# Designing a minibinder against a BlaI/MecI/CopY family transcriptional regulator

The target, from Actinomycetota: MEKESRTRKRSKKLGINGLSTLEADILDIVWQHKKITVREVHETMLEEGYIPYTTVMAAMNNMSQKGLLKQNKDGKAYVYSASISRDNTAKAIVDSVVNRILGGVSTPLVSHLLKLKSNDDVEKLLELKKQLNK

The starting binder: SSEFEREFERLLRRFRRAVRSGASSYERAQIIGRMARLVEREYRRNPDSQAVRNALLIILPPVESVLEKLRENQ

Structure prediction before any mutation:
């Protein structure tokens, strides 16, 4: 019930708060190839331990919806490529951290920071938020 | 709590090692994300915690460091 409608995923926007272990493993594989299928990713992951094919397929489809992967049809099969670079992924993670700190989700947390009574700390947070909004 | 502080310090040491070893912006950002999630979890449990306020300030230099590294790569 909670974590429900208030935390609905953003279907239109890349909303990375950090990658799950599975997502990170998949991206590391995909970044090594221009294009790759679910089967190829699954086979690579099986070298490190058992994982169901459908688990990998569902994750890659979800990652495509989130804007981490791009899905294209190549003949009869779907192939995937990374739609985000390592650097842009890093920026998205940092952006998410700053937005959560500065009050996207936690207004009381920003109020606690303002009580720190140091203008340098507050101005640094505001400057970081400006950099991320570019 | 002391458990939160120990966990946060462990992540901070991991970040410092990543910087010294030349880890990518991506690897450094992942550690920052973990620190931030830990802080948010503790904030929800203990909103008035001084340890949470201190940790929020400690995250800022790592964030700035990653942003500087990303600008170098542009």
């Amino acid at each position: 019930m909670e974590k429900e409608s208030r935390t609905r995923k953003r279907s239109k926007k890349l909303g990375i708060n950090g990658l799950s272990t599975l997502e990170a493993d998949i991206l590391d594989i995909v970044w090594q190839h221009k294009k790759i299928t679910v089967r190829e990713v699954h086979e690579t992951m099986l070298e490190e331990g058992y994982i169901p094919y459908t688990t990998v397929m569902a994750a890659m489809n979800n990652m495509s919806q989130k804007g981490l992967l791009k899905q294209n049809k190549d003949g009869k099969a779907y192939v995937y490529s990374a739609s985000i670079s390592r650097d842009n992924t890093a920026k998205a993670i940092v952006d998410s951290v700053v937005n959560r700190i500065l009050g996207g989700v936690s207004t009381p947390l920003v109020s606690h920071l303002l009580k720190l009574k140091s203008n340098d700390d507050v101005e640094k947070l505001l400057e970081l938020k400006k950099q991320l909004n570019k | 709590s002391s458990e939160f502080e120990r966990e946060f310090e462990r992540l901070l040491r991991r970040f410092r090692r990543a910087v010294r070893s030349g880890a990518s912006s991506y690897e450094r950002a992942q550690i920052i994300g973990r620190m931030a999630r830990l802080v948010e979890r503790e904030y929800r449990r203990n909103p008035d915690s001084q340890a949470v306020r201190n940790a929020l300030l400690i995250i800022l230099p790592p964030v700035e460091s990653v942003l500087e590294k990303l600008r170098e790569n542009q």

All structures and binding changes here are computer predictions, not laboratory measurements.

## Round 1

Q: The starting binder is the first reference. In its helix 2, A29 touches target A90 and I93, and Y43 touches target P108 and L109. In helix 3, L70 meets target D87, A90 and K91. What does A29D + Y43R + L70Q do?

A: It is expected to reduce affinity sharply, and no reliable binding arrangement emerges. Putting polar groups into largely hydrophobic contacts may be the cost.

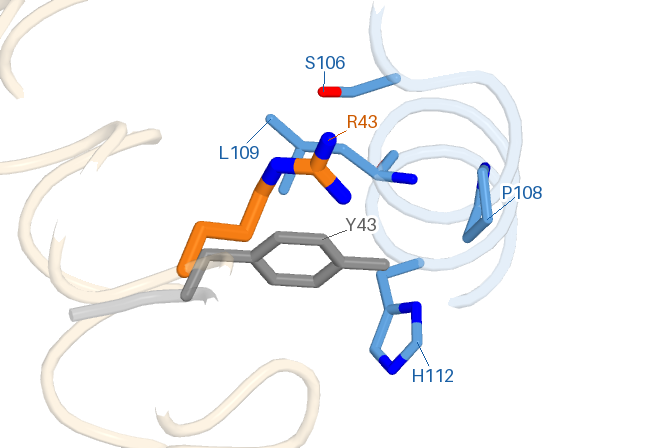
Y43R overlaid on the reference pose near target P108, L109 and H112, with the old side chain gray, the new orange and the target blue. Here and below, any dashes link polar atoms that lie close in one sampled model; the text follows the consensus of the predictions, so the two can differ.

## Round 2

Q: Binder S25, in helix 2, grazes target D87 and A90. In helix 3, L67 rests on target V94 and L70 on target D87, A90 and K91. How does S25I + L67A + L70I fare?

A: A large drop in affinity is expected, with the binder's placement uncertain. Alanine may leave a gap, or the branched isoleucines may fit poorly.

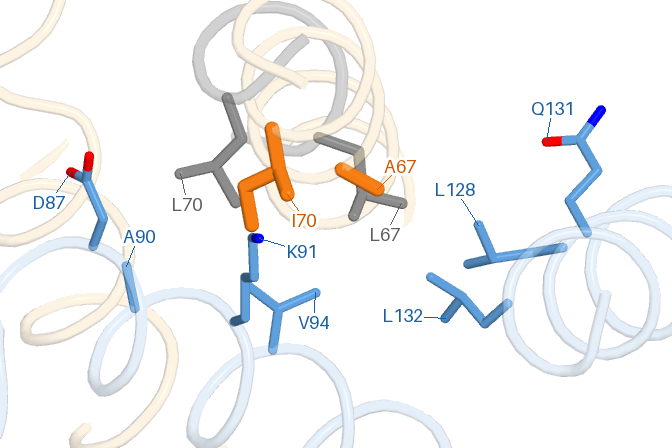
L70I and L67A near target A90, K91 and V94.

## Round 3

Q: Binder Q30, in helix 2, brushes target L19, A24 and I93, while V39 and P61 make no lasting contact. What follows from Q30M + V39A + P61D?

A: This set is expected to enhance affinity and becomes the reference. M30 settles against target A24 and I93, D61 forms a salt bridge with target K124, and A39 stays clear. Better hydrophobic packing and the charge pair could both contribute.

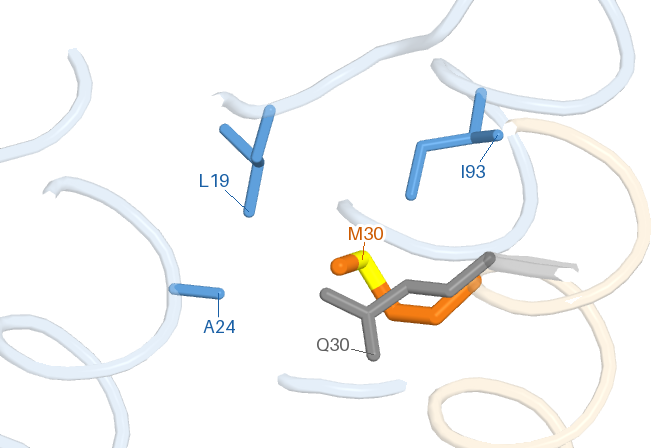
Q30M near target L19, A24 and I93.

## Round 4

Q: Binder E40, in helix 2, pairs with target R100, and V66, in helix 3, touches target V94. What about E40Y + V66I?

A: The pair is expected to reduce affinity, so the reference stays. I66 still meets V94, while Y40 trades the salt bridge for packing on target R100 and V105. The binder shifts and loses helix 3 contacts, perhaps to accommodate the extra bulk.

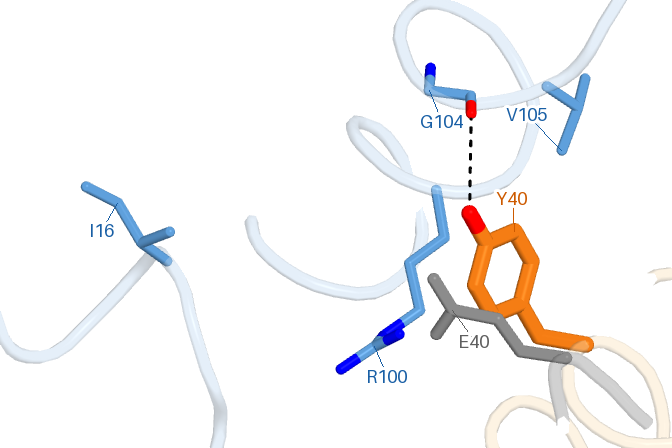
E40Y near target R100 and V105.

## Round 5

Q: Binder A29 sits against target A90 and I93, G33 skims target I93 and V97, and L60, in helix 3, meets target K124, L125 and L128. How does A29V + G33L + L60A fare?

A: Expected affinity falls steeply, and the complex cannot be modelled with confidence. The swaps may crowd helix 2 while hollowing out the contact under helix 3.

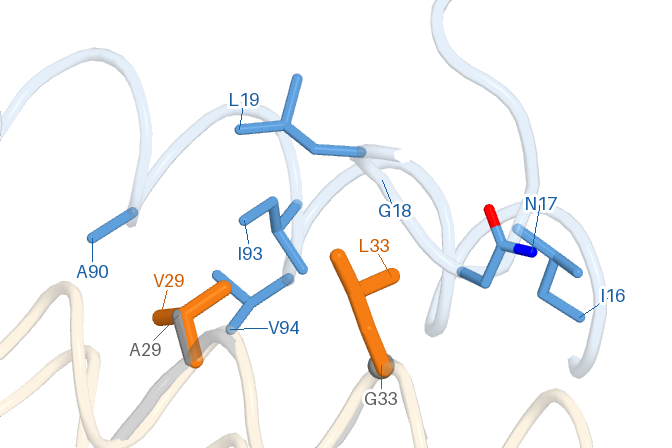
A29V and G33L overlaid on the reference pose near target L19, A90 and I93.

## Round 6

Q: Along binder helix 3, L56 touches target L109, I59 grazes target V97, and L60 meets target K124, L125 and L128. What does L56Y + I59Y + L60N do?

A: It is expected to reduce affinity greatly, leaving no dependable pose. Bulky rings and a polar amide probably suit this aliphatic face poorly.

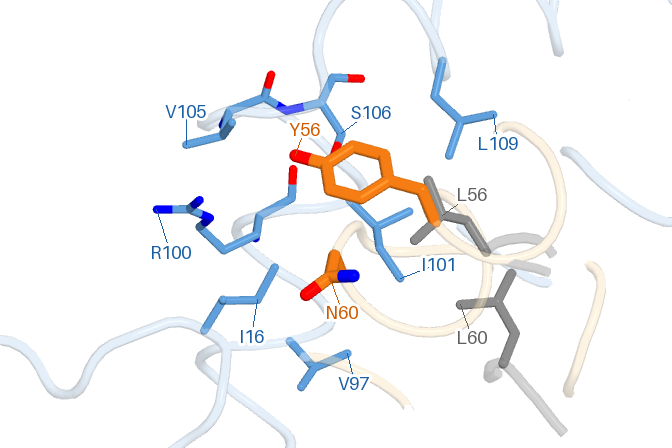
L60N and L56Y overlaid on the reference pose near target I101, V105 and L109.

## Round 7

Q: Binder E40 pairs with target R100, and L60 lies on target K124, L125 and L128. What follows from E40D + L60M?

A: Affinity is expected to stay about level, and the reference is kept. M60 holds on to L125 and L128, apparently a fair substitute for leucine. D40 touches target I16 instead of R100, and binder R37 gains a hydrogen bond to the backbone of target N17. The salt bridge seems dispensable here.

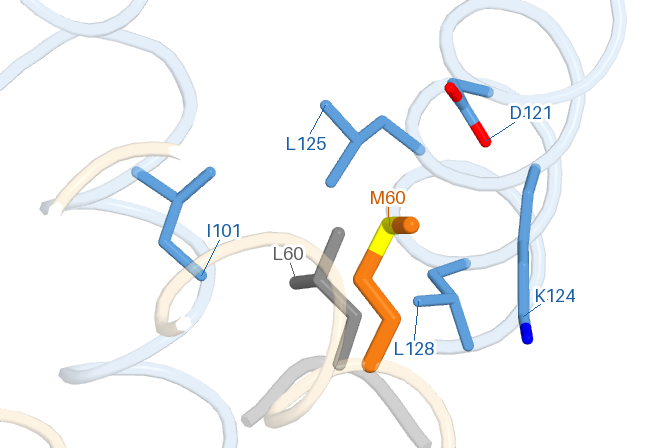
L60M near target K124, L125 and L128.

## Round 8

Q: In binder helix 2, Y26 rests on target W31, R86 and T89, while E27 has no stable partner. What about Y26F + E27R?

A: These swaps are expected to enhance affinity greatly and give the new reference. F26 adds contacts with target L19, A24, L27 and I93. R27 touches target A24 and forms salt bridges with target D25 and D28, and binder S25 gains a hydrogen bond to target D87. Dropping the hydroxyl probably suits the hydrophobic pocket, while reversing the charge suits the acidic patch; their shares cannot be separated.

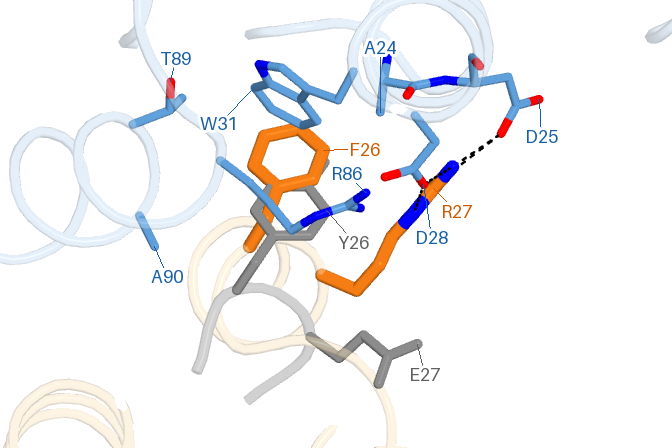
Y26F and E27R near target D25, D28, W31 and R86.

## Round 9

Q: Binder R27 pairs with target D25 and D28, and L56 lies against target I101 and L109. How does R27Q + L56E fare?

A: Lower affinity is expected. Q27 only grazes D28, and E56 hardly reaches I101. Losing the salt bridges and placing a charge on a hydrophobic surface are both plausible causes.

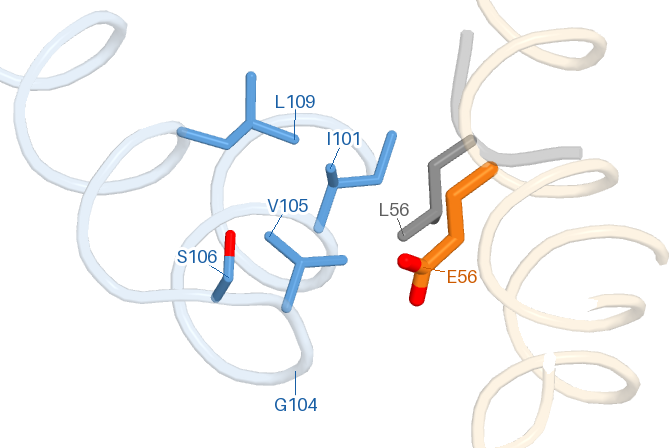
L56E near target I101, V105 and L109.

## Round 10

Q: In binder helix 3, L57 touches target L113, and L70 meets target D87, A90 and K91. What does L57R + L70F do?

A: It is expected to reduce affinity. R57 turns to target L132, touching it and hydrogen bonding to its backbone, while F70 loses A90. The new bond may not repay the lost leucine packing.

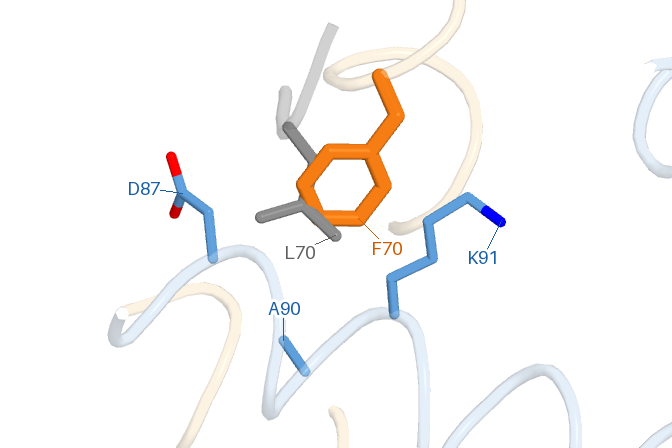
L70F near target D87, A90 and K91.

## Round 11

Q: Binder R27 pairs with target D25 and D28, and A29 nestles against target A90 and I93. What follows from R27F + A29E?

A: A severe loss of affinity is expected, with no trustworthy pose. Phenylalanine cannot form salt bridges, and glutamate is probably too large and polar for alanine's spot.

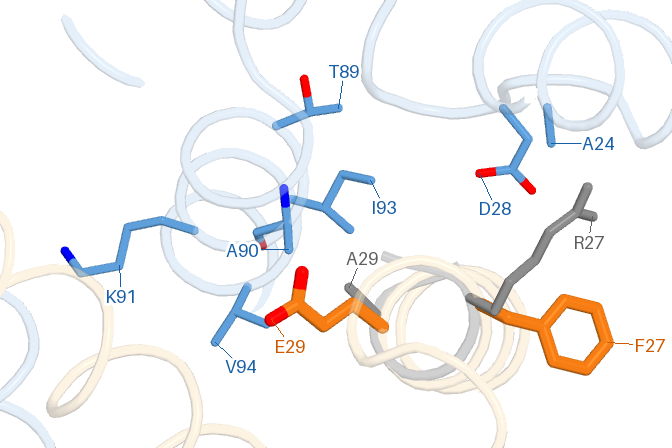
R27F and A29E overlaid on the reference pose near target D28, A90 and I93.

## Round 12

Q: In binder helix 2, R27 pairs with target D25 and D28, and R37 touches target G18. What about R27Q + R37S?

A: The pair is expected to reduce affinity. Q27 again just brushes D28, and S37 skims target L14, G15 and R100. The echo of round 9 suggests that R27 matters, though neither round changes it alone.

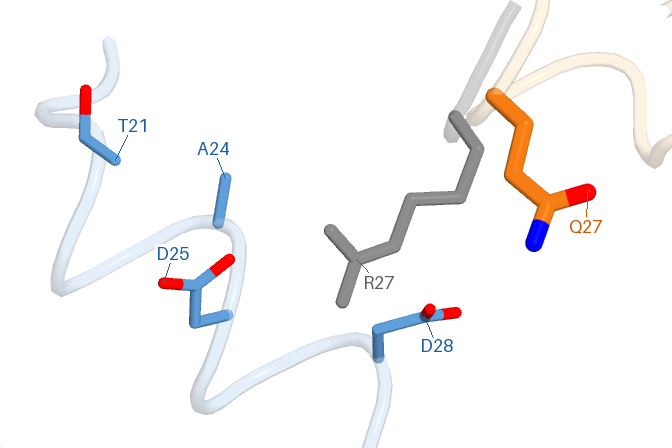
R27Q near target A24, D25 and D28.

## Round 13

Q: Binder A29 touches target A90 and I93, E40 meets target R100 and V105, and L67 lies on target K91, V94 and L132. How does A29M + E40L + L67R fare?

A: Expected affinity drops heavily. The binder shifts: M29 meets target I93 and V94, L40 rests on target R100 and I101 without a salt bridge, and R67 only grazes target L114. Methionine may wedge the helices apart, and arginine probably replaces leucine's packing poorly.

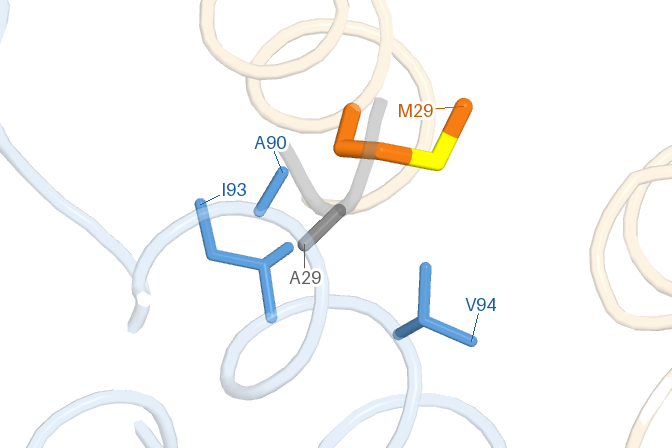
A29M near target A90, I93 and V94.

## Round 14

Q: In binder helix 2, G33 skims target I93 and V97, and Y43 touches target V105 and P108. Loop residue N46 has no steady partner. What does G33D + Y43K + N46D do?

A: It is expected to enhance affinity and becomes the reference. D33 packs against I93 and V97, hydrogen bonds to the backbone of target G18 and pairs with target R100. K43 touches target G104, and D46 stays free. D33 is the likeliest contributor, since its charge finds partners, but it is not tested alone.

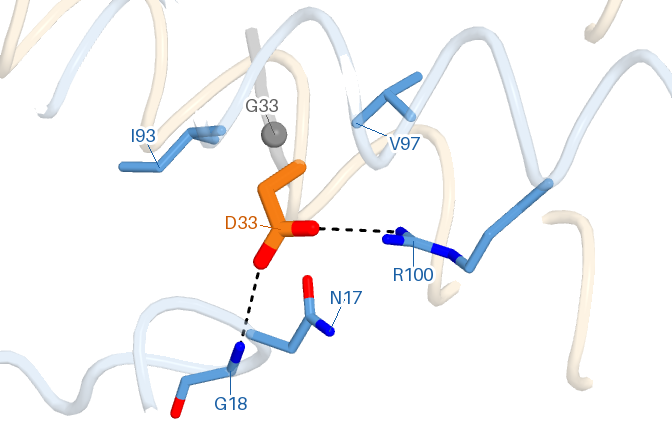
G33D near target G18, I93, V97 and R100.

## Round 15

Q: Binder F26 fills the pocket around target W31, R27 pairs with target D25 and D28, and N54, in helix 3, brushes target L132 and N133. What follows from F26M + R27N + N54S?

A: The set is expected to reduce affinity sharply. M26 loses target L19, L27 and R86, N27 scarcely reaches D28, and S54 has no lasting contact. A less filled pocket and missing salt bridges probably add up.

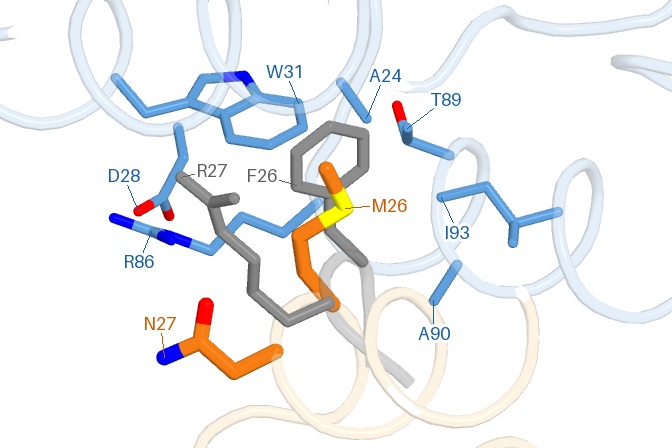
F26M and R27N near target D28, W31 and I93.

## Round 16

Q: Binder S25 hydrogen bonds to target D87, and R27 engages target A24, D25 and D28. What about S25N + R27H?

A: A large fall in affinity is expected. N25 keeps the bond to D87, but H27 offers only a hydrogen bond to D28. The binder moves, and F26 loses target L27 and R86. Shorter and mostly uncharged, histidine seems a poor stand-in for arginine.

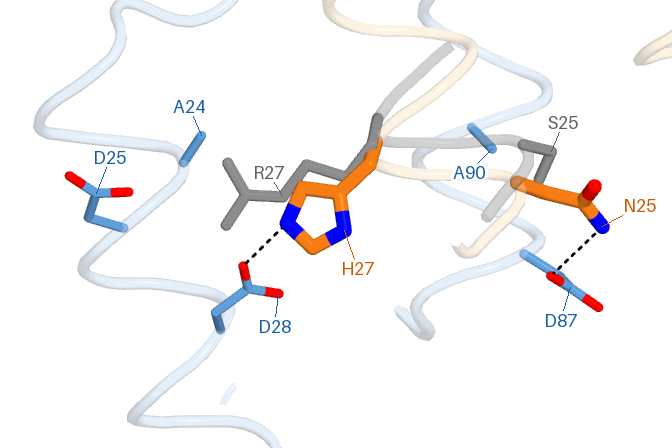
R27H and S25N near target D25, D28 and D87.

## Round 17

Q: In binder helix 2, A36 rests on target V97 and K43 on target G104. How does A36E + K43P fare?

A: These swaps are expected to reduce affinity greatly. E36 gains a salt bridge with target R100, but P43 loses contact, the pose shifts, and binder L57 leaves target K129 and L132. Glutamate may crowd the interface, and proline may distort the helix.

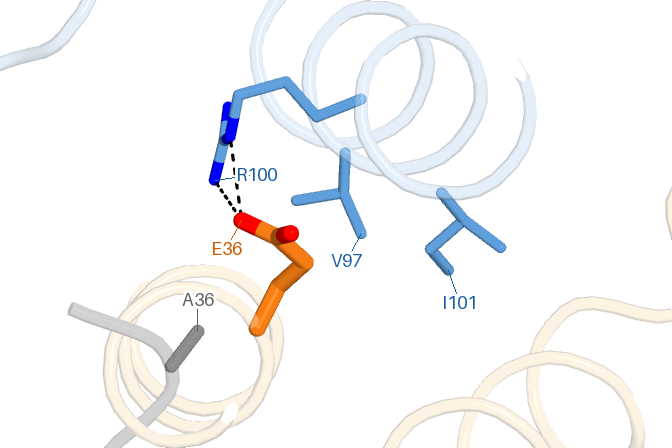
A36E near target V97, R100 and I101.

## Round 18

Q: Binder R27 engages target A24, D25 and D28, A29 touches target A90 and I93, and A36 touches target V97. What does R27Y + A29M + A36V do?

A: Much lower affinity is expected, and no convincing pose appears. Lost charge pairing and crowding at both alanine sites are likely reasons.

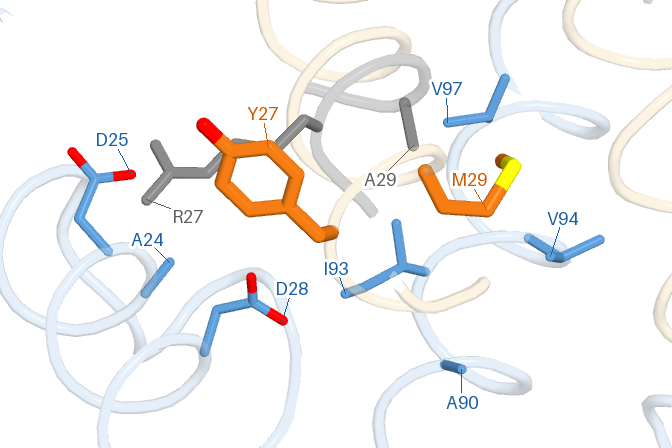
A29M and R27Y overlaid on the reference pose near target D28, A90 and I93.

## What this target wants from a binder

The best design is the reference from round 14: SSEFEREFERLLRRFRRAVRSGASSFRRAMIIDRMARLAEREKRRDPDSQAVRNALLIILDPVESVLEKLRENQ

It carries Q30M + V39A + P61D, Y26F + E27R and G33D + Y43K + N46D. Its interface is modelled with confidence, and its expected affinity is far above that of the start.

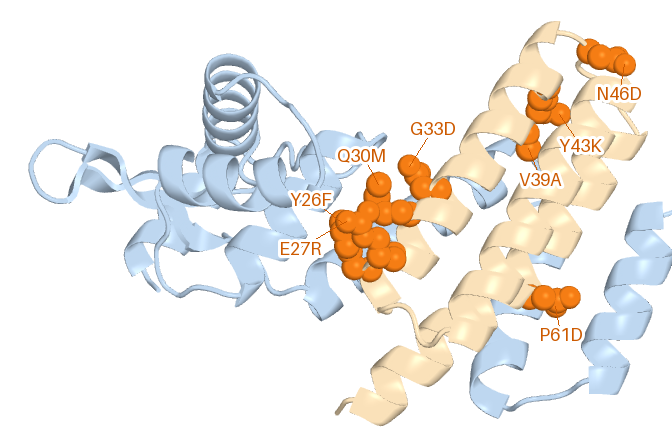
The final complex, target pale blue and binder pale orange, with side chains that differ from the start as orange spheres.

On binder helix 2, the predictions favor phenylalanine at 26 for the pocket around target W31, and arginine at 27 for target D25 and D28. They also favor methionine at 30 against target L19 and A24, and aspartate at 33 beside target G18 and R100. Positions 29 and 36 appear to need small side chains, facing target A90, I93 and V97.

On helix 3, they favor aliphatic side chains at 56, 57, 60, 67 and 70, covering target residues such as A90, V94, I101, L113 and L132. Methionine appears tolerated at 60.

The predictions argue against enlarging the two alanines, removing the charge at 27, or putting polar or much smaller residues in place of those leucines. Because swaps always come in groups, each single-position preference remains an inference.